The binder covers a surface made mostly of loops, with short helical stretches and a few strand residues, on an HTH merR-type domain-containing protein from Actinomycetes. It is a 67-residue minibinder with an opening loop and two helices. All structures and outcomes here come from prediction, not experiment.

Target sequence: MPPSELMPIGVFARRSGLTPSALRFYADSGLLPPAEVDPVTGYRYYAAEQVARATALRRLREIDVPLTTALTILDAGPEEASRLVDEHVAGILGDAAEALRKAAVIKSALGGGASGRPVAVLKGPVLADAVEQVLTATAHEPGLPVLAGLRIEADGASVALTATDRYRLAHRTLVPVRPAERAWAGTVDGDDLRAAVSEVRRSPLVRLEAVPHGLRLRMPGRADRHCRLLSEPFPDHRLLLASLEPATTRATLAKHALLRALEEQPGAYVALRVTGGAVTVRALPDGPEGAELPAVTEGPEVTVRFGLTTLHPAVSTVIGPDVMLDLRGGTGPATVRSADRGDLTTLAMPVAPGLPPDPEDPDDHSDHSSHDPDHDPEEHL

Starting binder: MFFYYRFFLEFQLLYELQMKFRKFLKKNGIDGEEAKEYRKYFEEEFREALKEAREEFREFEEEFEEE

Predicted starting complex, target first:
């Protein structure tokens, strides 16, 4: 091969976006040695082919990749390099989440345990069940951190818990032992609540108190638990619910039969076909029709399509042995609840067929078809 | 065949309008009881946008229910 064109360190620094002092350090450490060193003068020269590696090294440093890890990444094949970068980013996100939890404890301690405003008193096992049910609908979405939260609304009659990941919305209403004297609402960090669930479950009564930037859980015989409030606005779920079209088809059937039918389907998507007295399930796009599940039905026949990860949790969290589905044609949200109880309601959002998307998968020989999703948030749904 | 969530688009519409409304209130120093009065305009804007979005999807709904 012909010799590469060489450039002095100053020219190479400009082309790669590194400083000359960084380049001298990288040469000395073996991360990016010069292509040649003049044996008489000691001057360092870099090849044009090294610009890509130098640029990649600069970018890795911009996200604080340690030097030893950076060398490993730069020498790895594309798949391993991508995995190592992802692992590093995941570590940063984990550290940030832990720092936020620790900061909330510090801020509460520095506030001197100021009197909390009473919100409600609830039975611990009841609250724990509701939190677990509703948390199934939370999500860690980049760009929408509020979806990792659980909206709590308390008034003189009830405490309502709501979460959504944009594909499912879960809503549970509780009757407290002691209701709020003044209405209160806040979005509580889901991970903080999840961490408290086992203690909450073991407590006969849990006192909820609003404190600055937090919700305090007071439990007899246990240290207080503090849960952060998220500051971002929670989606206006009550306006969303008020905007729903009326349901036109209802099906009531055994929960265990529906769950088993869903679990037997291959693939990520299913269709429910509601006919007179029956529901059938099949895998999309081309699965065979499943057995008819006996159901009590009202209204027109309909076929409604769902992602399994949307519908299965909606059905599995239903309280009691029978599921009631309220359907809004083939594409409107489905209401999923117990046939006997109205205190937990889930909306499950159907999917609809669409045009094939442009290829968007980072692996350009792979099909982008799982949707219209790519790395953009609205496409990886 | 590809599948997409119709209601995800309606959620996205809601949240975008909600954030626009919140920015409007903040920019103009509107809070408390006055903010409640302005909420009716946000709700109407959402209902109108939703009506338009649903009309655009009507043809696809008919295809899904055709048998």
């Amino acid at each position: 091969m012909p010799p590469s064109e060489l450039m002095p360190i100053g020219v190479f620094a400009r082309r790669s976006g590194l400083t000359p002092s960084a380049l001298r350090f990288y040469a000395d450490s073996g991360l990016l040695p010069p292509a040649e060193v003049d044996p008489v003068t000691g001057y360092r020269y870099y090849a044009a082919e090294q610009v890509a590696r130098a640029t990649a090294l600069r970018r890795l440093r911009e996200i604080d990749v340690p030097l030893t890890t950076a060398l490993t990444i730069l020498d790895a094949g594309p798949e391993e390099a991508s995995r190592l970068v992802d692992e590093h980013v995941a570590g940063i996100l984990g550290d940030a989440a832990e720092a936020l939890r620790k900061a909330a404890v510090i801020k509460s301690a520095l506030g001197g345990g100021a009197s909390g405003r009473p919100v409600a008193v609830l039975k611990g096992p009841v609250l724990a069940d509701a939190v677990e049910q509703v948390l199934t609908a939370t999500a860690h979405e980049p760009g929408l951190p509020v979806l990792a939260g659980l909206r709590i609304e308390a008034d003189g009659a009830s405490v309502a818990l709501t979460a959504t990941d944009r594909y499912r919305l879960a809503h549970r209403t509780l009757v407290p032992v002691r209701p709020a004297e003044r209405a209160w609402a806040g979005t509580v960090d889901g991970d903080d609540l999840r961490a408290a669930v086992s203690e909450v479950r073991r407590s006969p009564l849990v006192r909820l108190e609003a404190v600055p930037h937090g919700l305090r859980l007071r439990m007899p015989g246990r240290a207080d638990r503090h849960c952060r409030l998220l500051s971002e606005p929670f989606p206006d779920h009550r306006l969303l619910l008020a905007s729903l079209e009326p349901a036109t088809t209802r099906a009531t059937l055994a929960k265990h039969a529906l769950l088993r039918a869903l679990e037997e389907q291959p693939g990520a998507y299913v269709a429910l076909r509601v006919t007179g007295g029956a529901v059938t399930v099949r895998a999309l796009p081309d699965g065979p029709e499943g057995a008819e599940l006996p159901a009590v039905t009202e209204g027109p026949e309909v076929t409604v399509r769902f992602g399994l990860t949307t519908l299965h949790p909606a059905v599995s969290t239903v309280i009691g042995p029978d599921v009631m589905l309220d359907l809004r044609g083939g594409t409107g949200p489905a209401t999923v609840r117990s046939a006997d109880r109205g205190d937990l309601t889930t909306l499950a959002m159907p999917v609809a067929p669409g045009l094939p998307p442009d290829p968007e998968d980072p692996d350009d020989h792979s099909d982008h078809s799982s949707h219209d999703p790519d790395h953009d948030p609205e496409e990886h749904l | 065949m590809f599948f997409y969530y119709r209601f995800f688009l309606e959620f996205q519409l809601l949240y975008e309008l909600q954030m626009k409304f919140r920015k409007f209130l903040k920019k103009n120093g509107i809070d408390g009881e006055e903010a409640k009065e302005y909420r009716k305009y946000f709700e109407e804007e959402f209902r109108e946008a939703l009506k338009e979005a649903r009309e655009e999807f009507r043809e696809f709904e008919e295809e899904f229910e055709e048998e």

Each mutant is built on, and compared with, the baseline: the best design so far. Mutated residues always belong to the binder.

Problem: What happens when Tyr5 goes to Val in the opening loop and Phe8 to Leu in the first helix?

Solution: Predicted affinity rises, and this mutant becomes the baseline. Val5 still lies against target Tyr167 and Val351, and Leu8 against target Arg166 and Tyr167. Smaller hydrophobic side chains may let the binder settle better, but neither mutation can be credited alone.

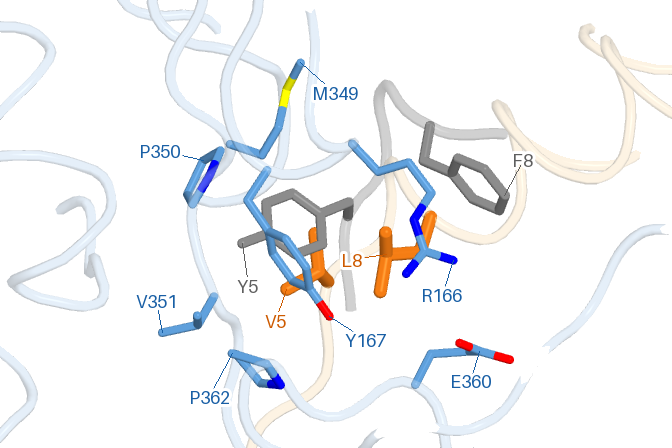
Tyr5 to Val and Phe8 to Leu near target Arg166, Tyr167 and Val351, with old side chains gray, new ones orange and target residues blue. The close-ups each come from a single predicted structure, whose polar contacts are dashed; only those that persist from model to model count as bonds in the text.

Problem: How does the binder fare with Arg6 to Ile and Phe64 to Leu, one in each helix?

Solution: It underperforms in silico, so the baseline stays. Ile6 touches target Thr331 and Ala352 but cannot make arginine's hydrogen bond to Thr331 or its salt bridge with target Glu245. Leu64 gives up the ring's contact with target Pro353. Either loss could be responsible.

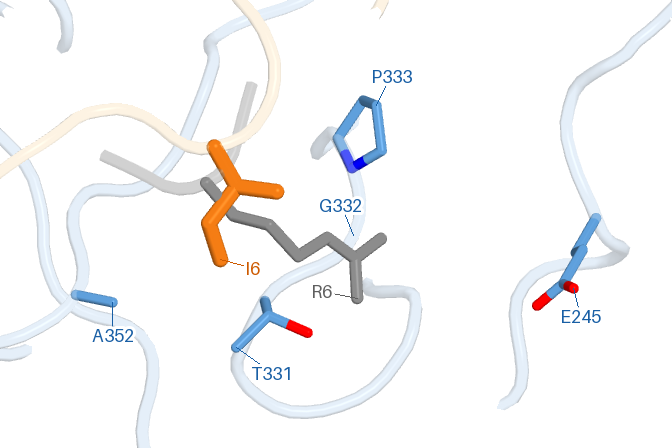
Arg6 to Ile beside target Glu245, Thr331 and Ala352.

Problem: What follows from Arg39 to Tyr and Glu61 to Gln, both in the second helix?

Solution: The mutant is far less likely to bind, by the model, and is dropped. Uncharged Tyr39 loses the salt bridge with target Asp236, while Gln61 only grazes target Thr331, to which glutamate hydrogen-bonds. The lost charge pair is a plausible cause, though it is not tested separately.

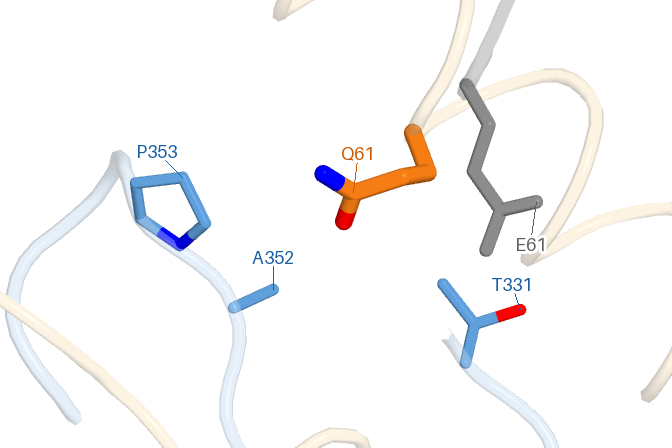
Glu61 to Gln near target Thr331, Ala352 and Pro353.

Problem: What comes of Phe3 to Tyr in the opening loop, with Phe11 to Met in the first helix?

Solution: The pair is expected to reduce affinity and is not kept. Tyr3 retains target Tyr269, Leu284, Val351 and Pro353 but loses Ala352. Met11 stays on target Pro235 and trades Arg166 for Thr164. A flexible methionine may cover this patch less well than a flat ring.

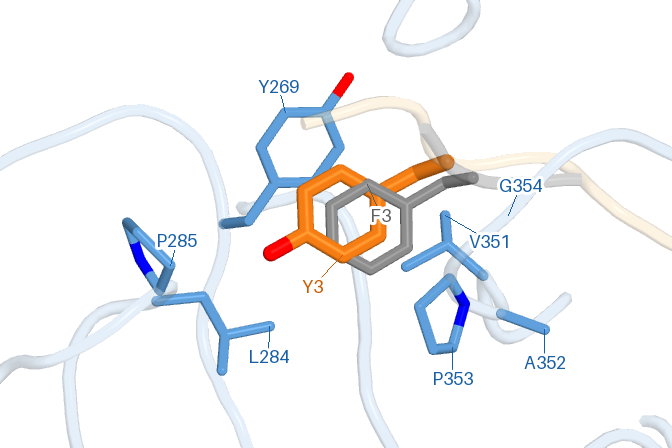
Phe3 to Tyr among target Tyr269, Leu284, Val351 and Pro353.

Problem: Does Leu9 to Lys, in the first helix, make a difference?

Solution: Predicted affinity is essentially unchanged, and the baseline stands. Neither side chain steadily touches the target, and both suit a helix. Binder Glu61 loses its hold on target Thr331 at no evident net cost.

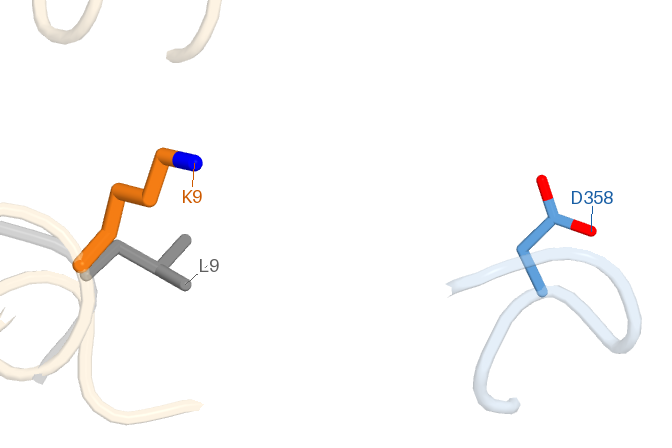
Leu9 to Lys, shown with target Asp358.

Problem: What is the effect of Tyr15 to Ile in the first helix and Phe57 to Leu in the second?

Solution: The mutant is far inferior by the score and is set aside. Ile15 keeps target Leu144 and Pro235 and adds Arg166, but loses tyrosine's hydrogen bond to the backbone of target Pro233. Leu57 picks up target Thr331, while binder Phe3 slips off target Tyr269 and Val351. The missing bond may matter, but the two mutations cannot be separated.

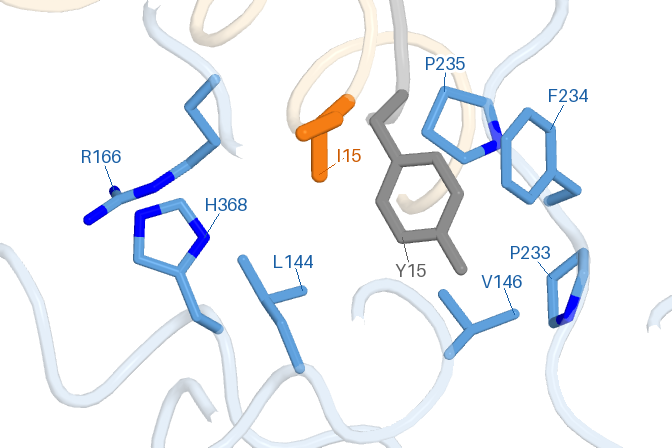
Tyr15 to Ile near target Leu144, Arg166, Pro233 and Pro235.

Problem: How does Glu61 to Leu, late in the second helix, compare?

Solution: It outperforms the baseline in silico and replaces it. The hydrogen bond to target Thr331 goes, and leucine rests against target Ala352 instead. As the binder repositions, its Tyr4 hydrogen-bonds to the backbone of target Leu355 and its Arg54 forms a salt bridge with target Glu245. A nonpolar side chain seems to suit this spot, perhaps because it avoids the cost of stripping water from a polar group.

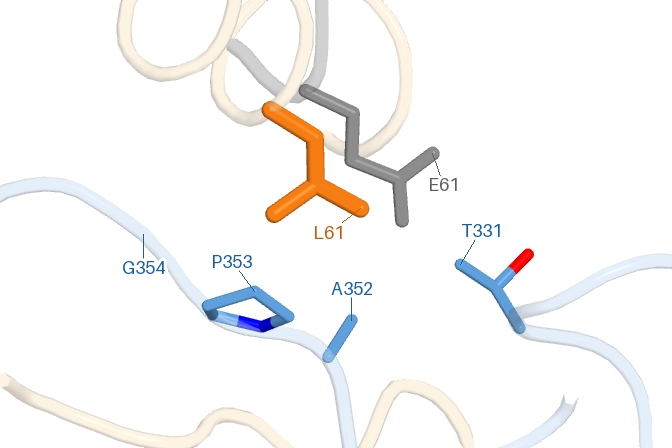
Glu61 to Leu near target Thr331 and Ala352, with the old binder laid onto the new pose.

Problem: What do Gln12 to Glu and Leu14 to Ile do in the first helix?

Solution: Predicted affinity falls sharply, and neither is kept. Glu12 only brushes target Arg166 and His368, where glutamine has no steady contact. Ile14 keeps target Leu240 but exchanges Asp236 for Leu239. Isoleucine's branching near the backbone may strain the helix, but these modest contact changes do not explain so large a fall.

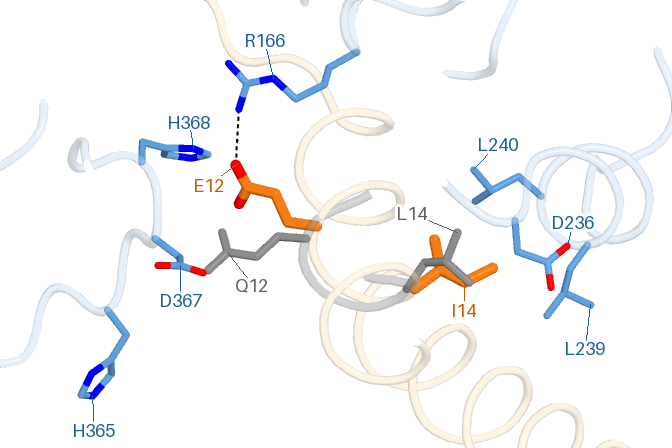
Leu14 to Ile and Gln12 to Glu near target Arg166, Asp236, Leu239 and Leu240.

Problem: What if Phe7, early in the first helix, goes to Trp?

Solution: The mutant underperforms badly in silico, leaving the baseline in place. Tryptophan keeps target Arg166, Leu240 and Met349 and also reaches Pro333 and Leu347. However, binder Tyr4 loses its bond to target Leu355, and binder Leu61 leaves target Ala352. The larger ring probably gains local contact at the expense of the fit elsewhere.

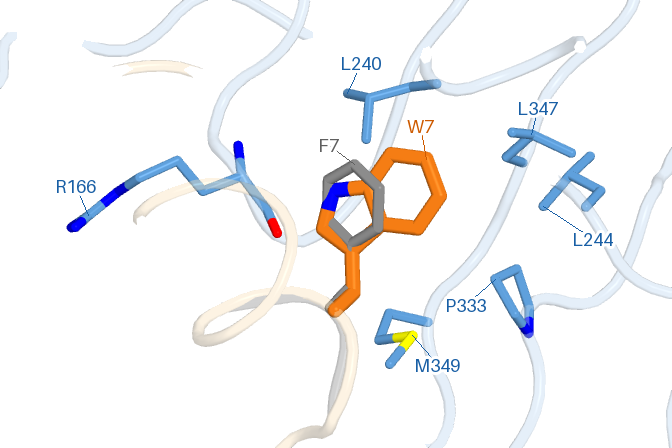
Phe7 to Trp among target Arg166, Leu240, Pro333, Leu347 and Met349.

Problem: And Leu8 to Asn, one position along?

Solution: This is expected to reduce affinity greatly and is discarded. Leucine lies against target Arg166 and Tyr167, whereas asparagine hardly reaches Arg166 and loses Tyr167. Since phenylalanine also meets both, the site appears to need a hydrophobic side chain. Asparagine is also a poorer helix former.

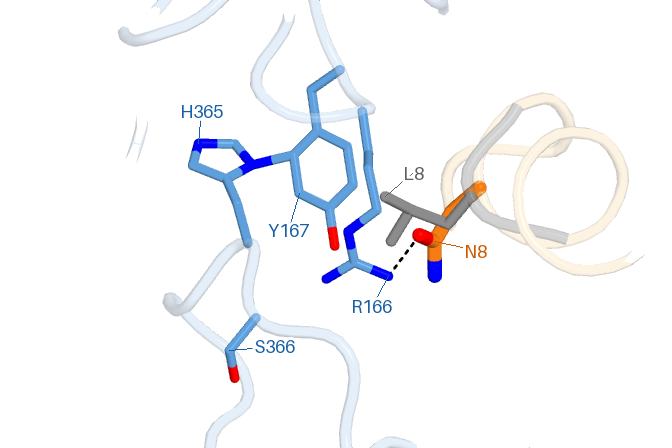
Leu8 to Asn beside target Arg166 and Tyr167.

Problem: Where do Phe2 to Tyr in the opening loop and Arg22 to Tyr in the first helix lead?

Solution: By the model, binding becomes much less likely, so the baseline holds. Tyr2 keeps the backbone bond with target Gly354 and stays on Pro356 and Pro357, adding Leu355 but losing Glu378. Tyr22 touches target Pro233, just as arginine does. Binder Tyr4 and Leu61 lose their holds on target Leu355 and Ala352, respectively, but which mutation disturbs them is unclear.

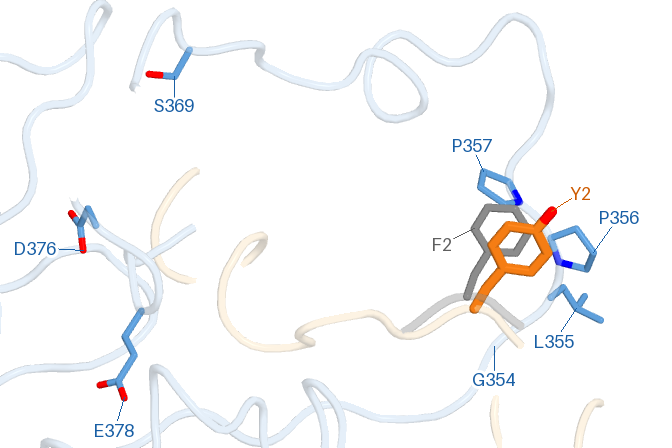
Phe2 to Tyr along target Gly354, Leu355, Pro356 and Pro357.

Problem: What does Glu67 to Gln do at the binder's C-terminus?

Solution: It performs about equally in silico and is not adopted. Both side chains merely skim target Leu355, so the charge here seems unimportant.

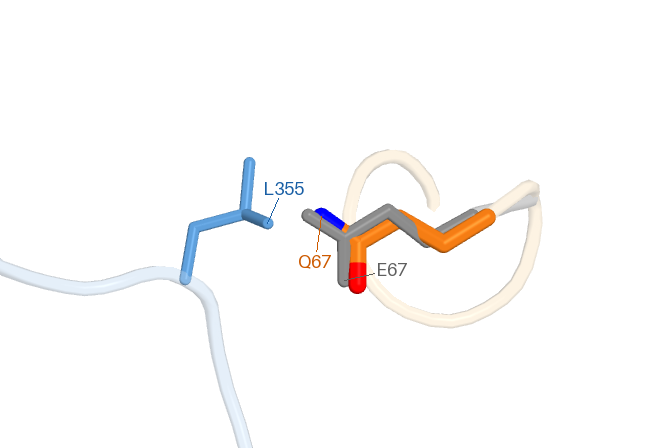
Glu67 to Gln near target Leu355.

Problem: How does Phe3 to Tyr behave on its own?

Solution: The mutant is level with the baseline by the score, and Phe3 stays. Both rings contact target Tyr269, Leu284, Val351 and Pro353, although a backbone bond with target Asp367 disappears. This points to Phe11 to Met as the likelier cause of the earlier pair's decline, with the caveat that the baseline has since changed.

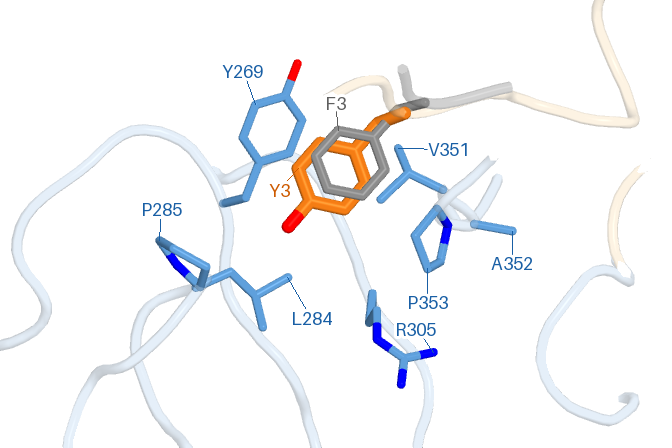
Phe3 to Tyr with target Tyr269, Leu284, Val351 and Pro353.

Problem: What results from Leu9 to Pro in the first helix?

Solution: Predicted affinity falls steeply, and the mutant is dropped. Position 9 still has no steady target contact, yet binder Phe2 loses its backbone bond with target Gly354 and its contacts with Pro356 and Pro357. Unlike leucine or lysine, proline lacks a backbone NH, so it probably distorts the helix and displaces the opening loop.

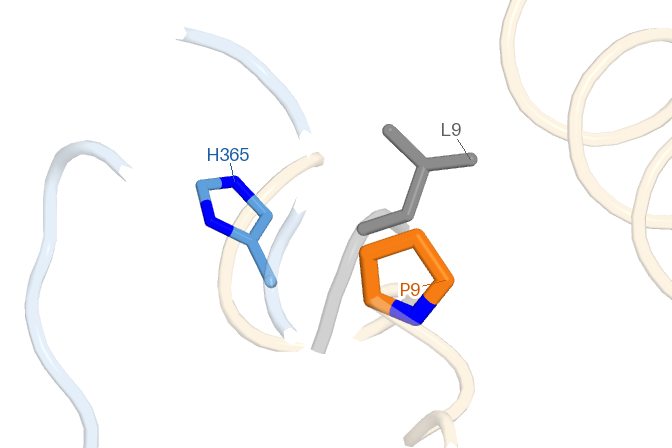
Leu9 to Pro, shown with target His365.

Problem: What happens when Phe7 to Trp is combined with Glu16 to Lys in the same helix?

Solution: The combination is far inferior by the score and is not kept. Trp7 retains target Leu240 and Met349 and swaps Arg166 for Leu169 and Leu347. Position 16 has no steady contact with either charge. Binder Tyr4 and Leu61 again lose target Leu355 and Ala352, so tryptophan, which fares similarly alone, is the likely cause.

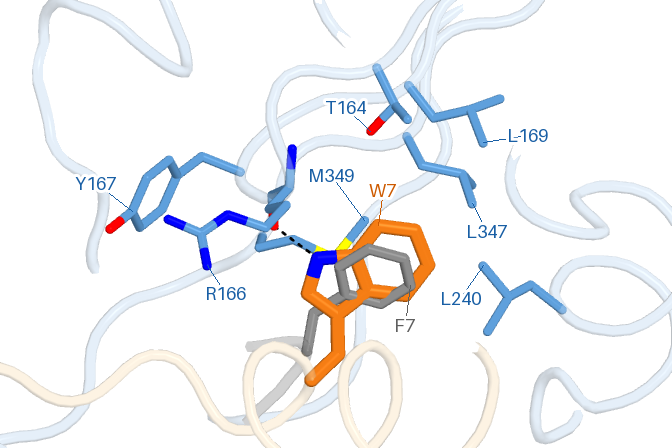
Phe7 to Trp among target Arg166, Leu169, Leu240, Leu347 and Met349.

The best design carries Tyr5 to Val, Phe8 to Leu and Glu61 to Leu. It far outperforms the starting binder in silico, and its interface is predicted with confidence.

Final binder: MFFYVRFLLEFQLLYELQMKFRKFLKKNGIDGEEAKEYRKYFEEEFREALKEAREEFREFLEEFEEE

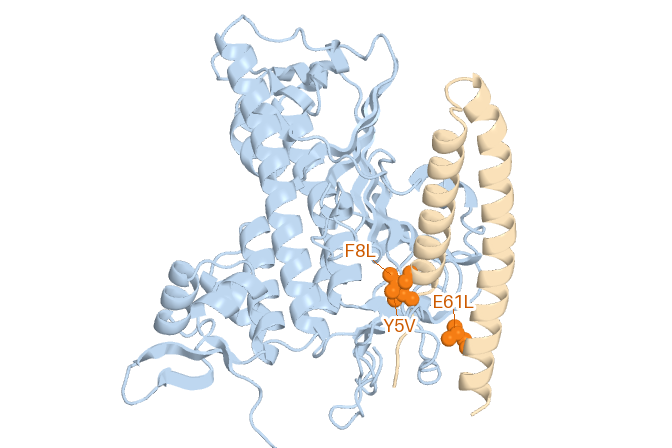
The final complex, with the target pale blue, the binder pale orange and side chains that differ from the start as orange spheres.

For this target, the predictions favor an opening loop that makes backbone hydrogen bonds with target Ala352 and Gly354, with Phe or Tyr at binder position 3. They favor compact hydrophobic side chains at binder positions 5 and 8, around target Tyr167, Phe7 against target Leu240 and Met349, and Leu61 against target Ala352.

On less direct evidence, from paired mutations, they favor keeping binder Phe2, Phe11, Leu14 and Phe64 for nonpolar contact, Tyr15 for its bond to target Pro233, and Arg6 and Arg39 opposite target Glu245 and Asp236. Binder positions 9 and 67 tolerate a change of charge. The predictions argue against tryptophan at position 7, a small polar residue at 8, and proline at 9, even though that position makes no steady contact with the target.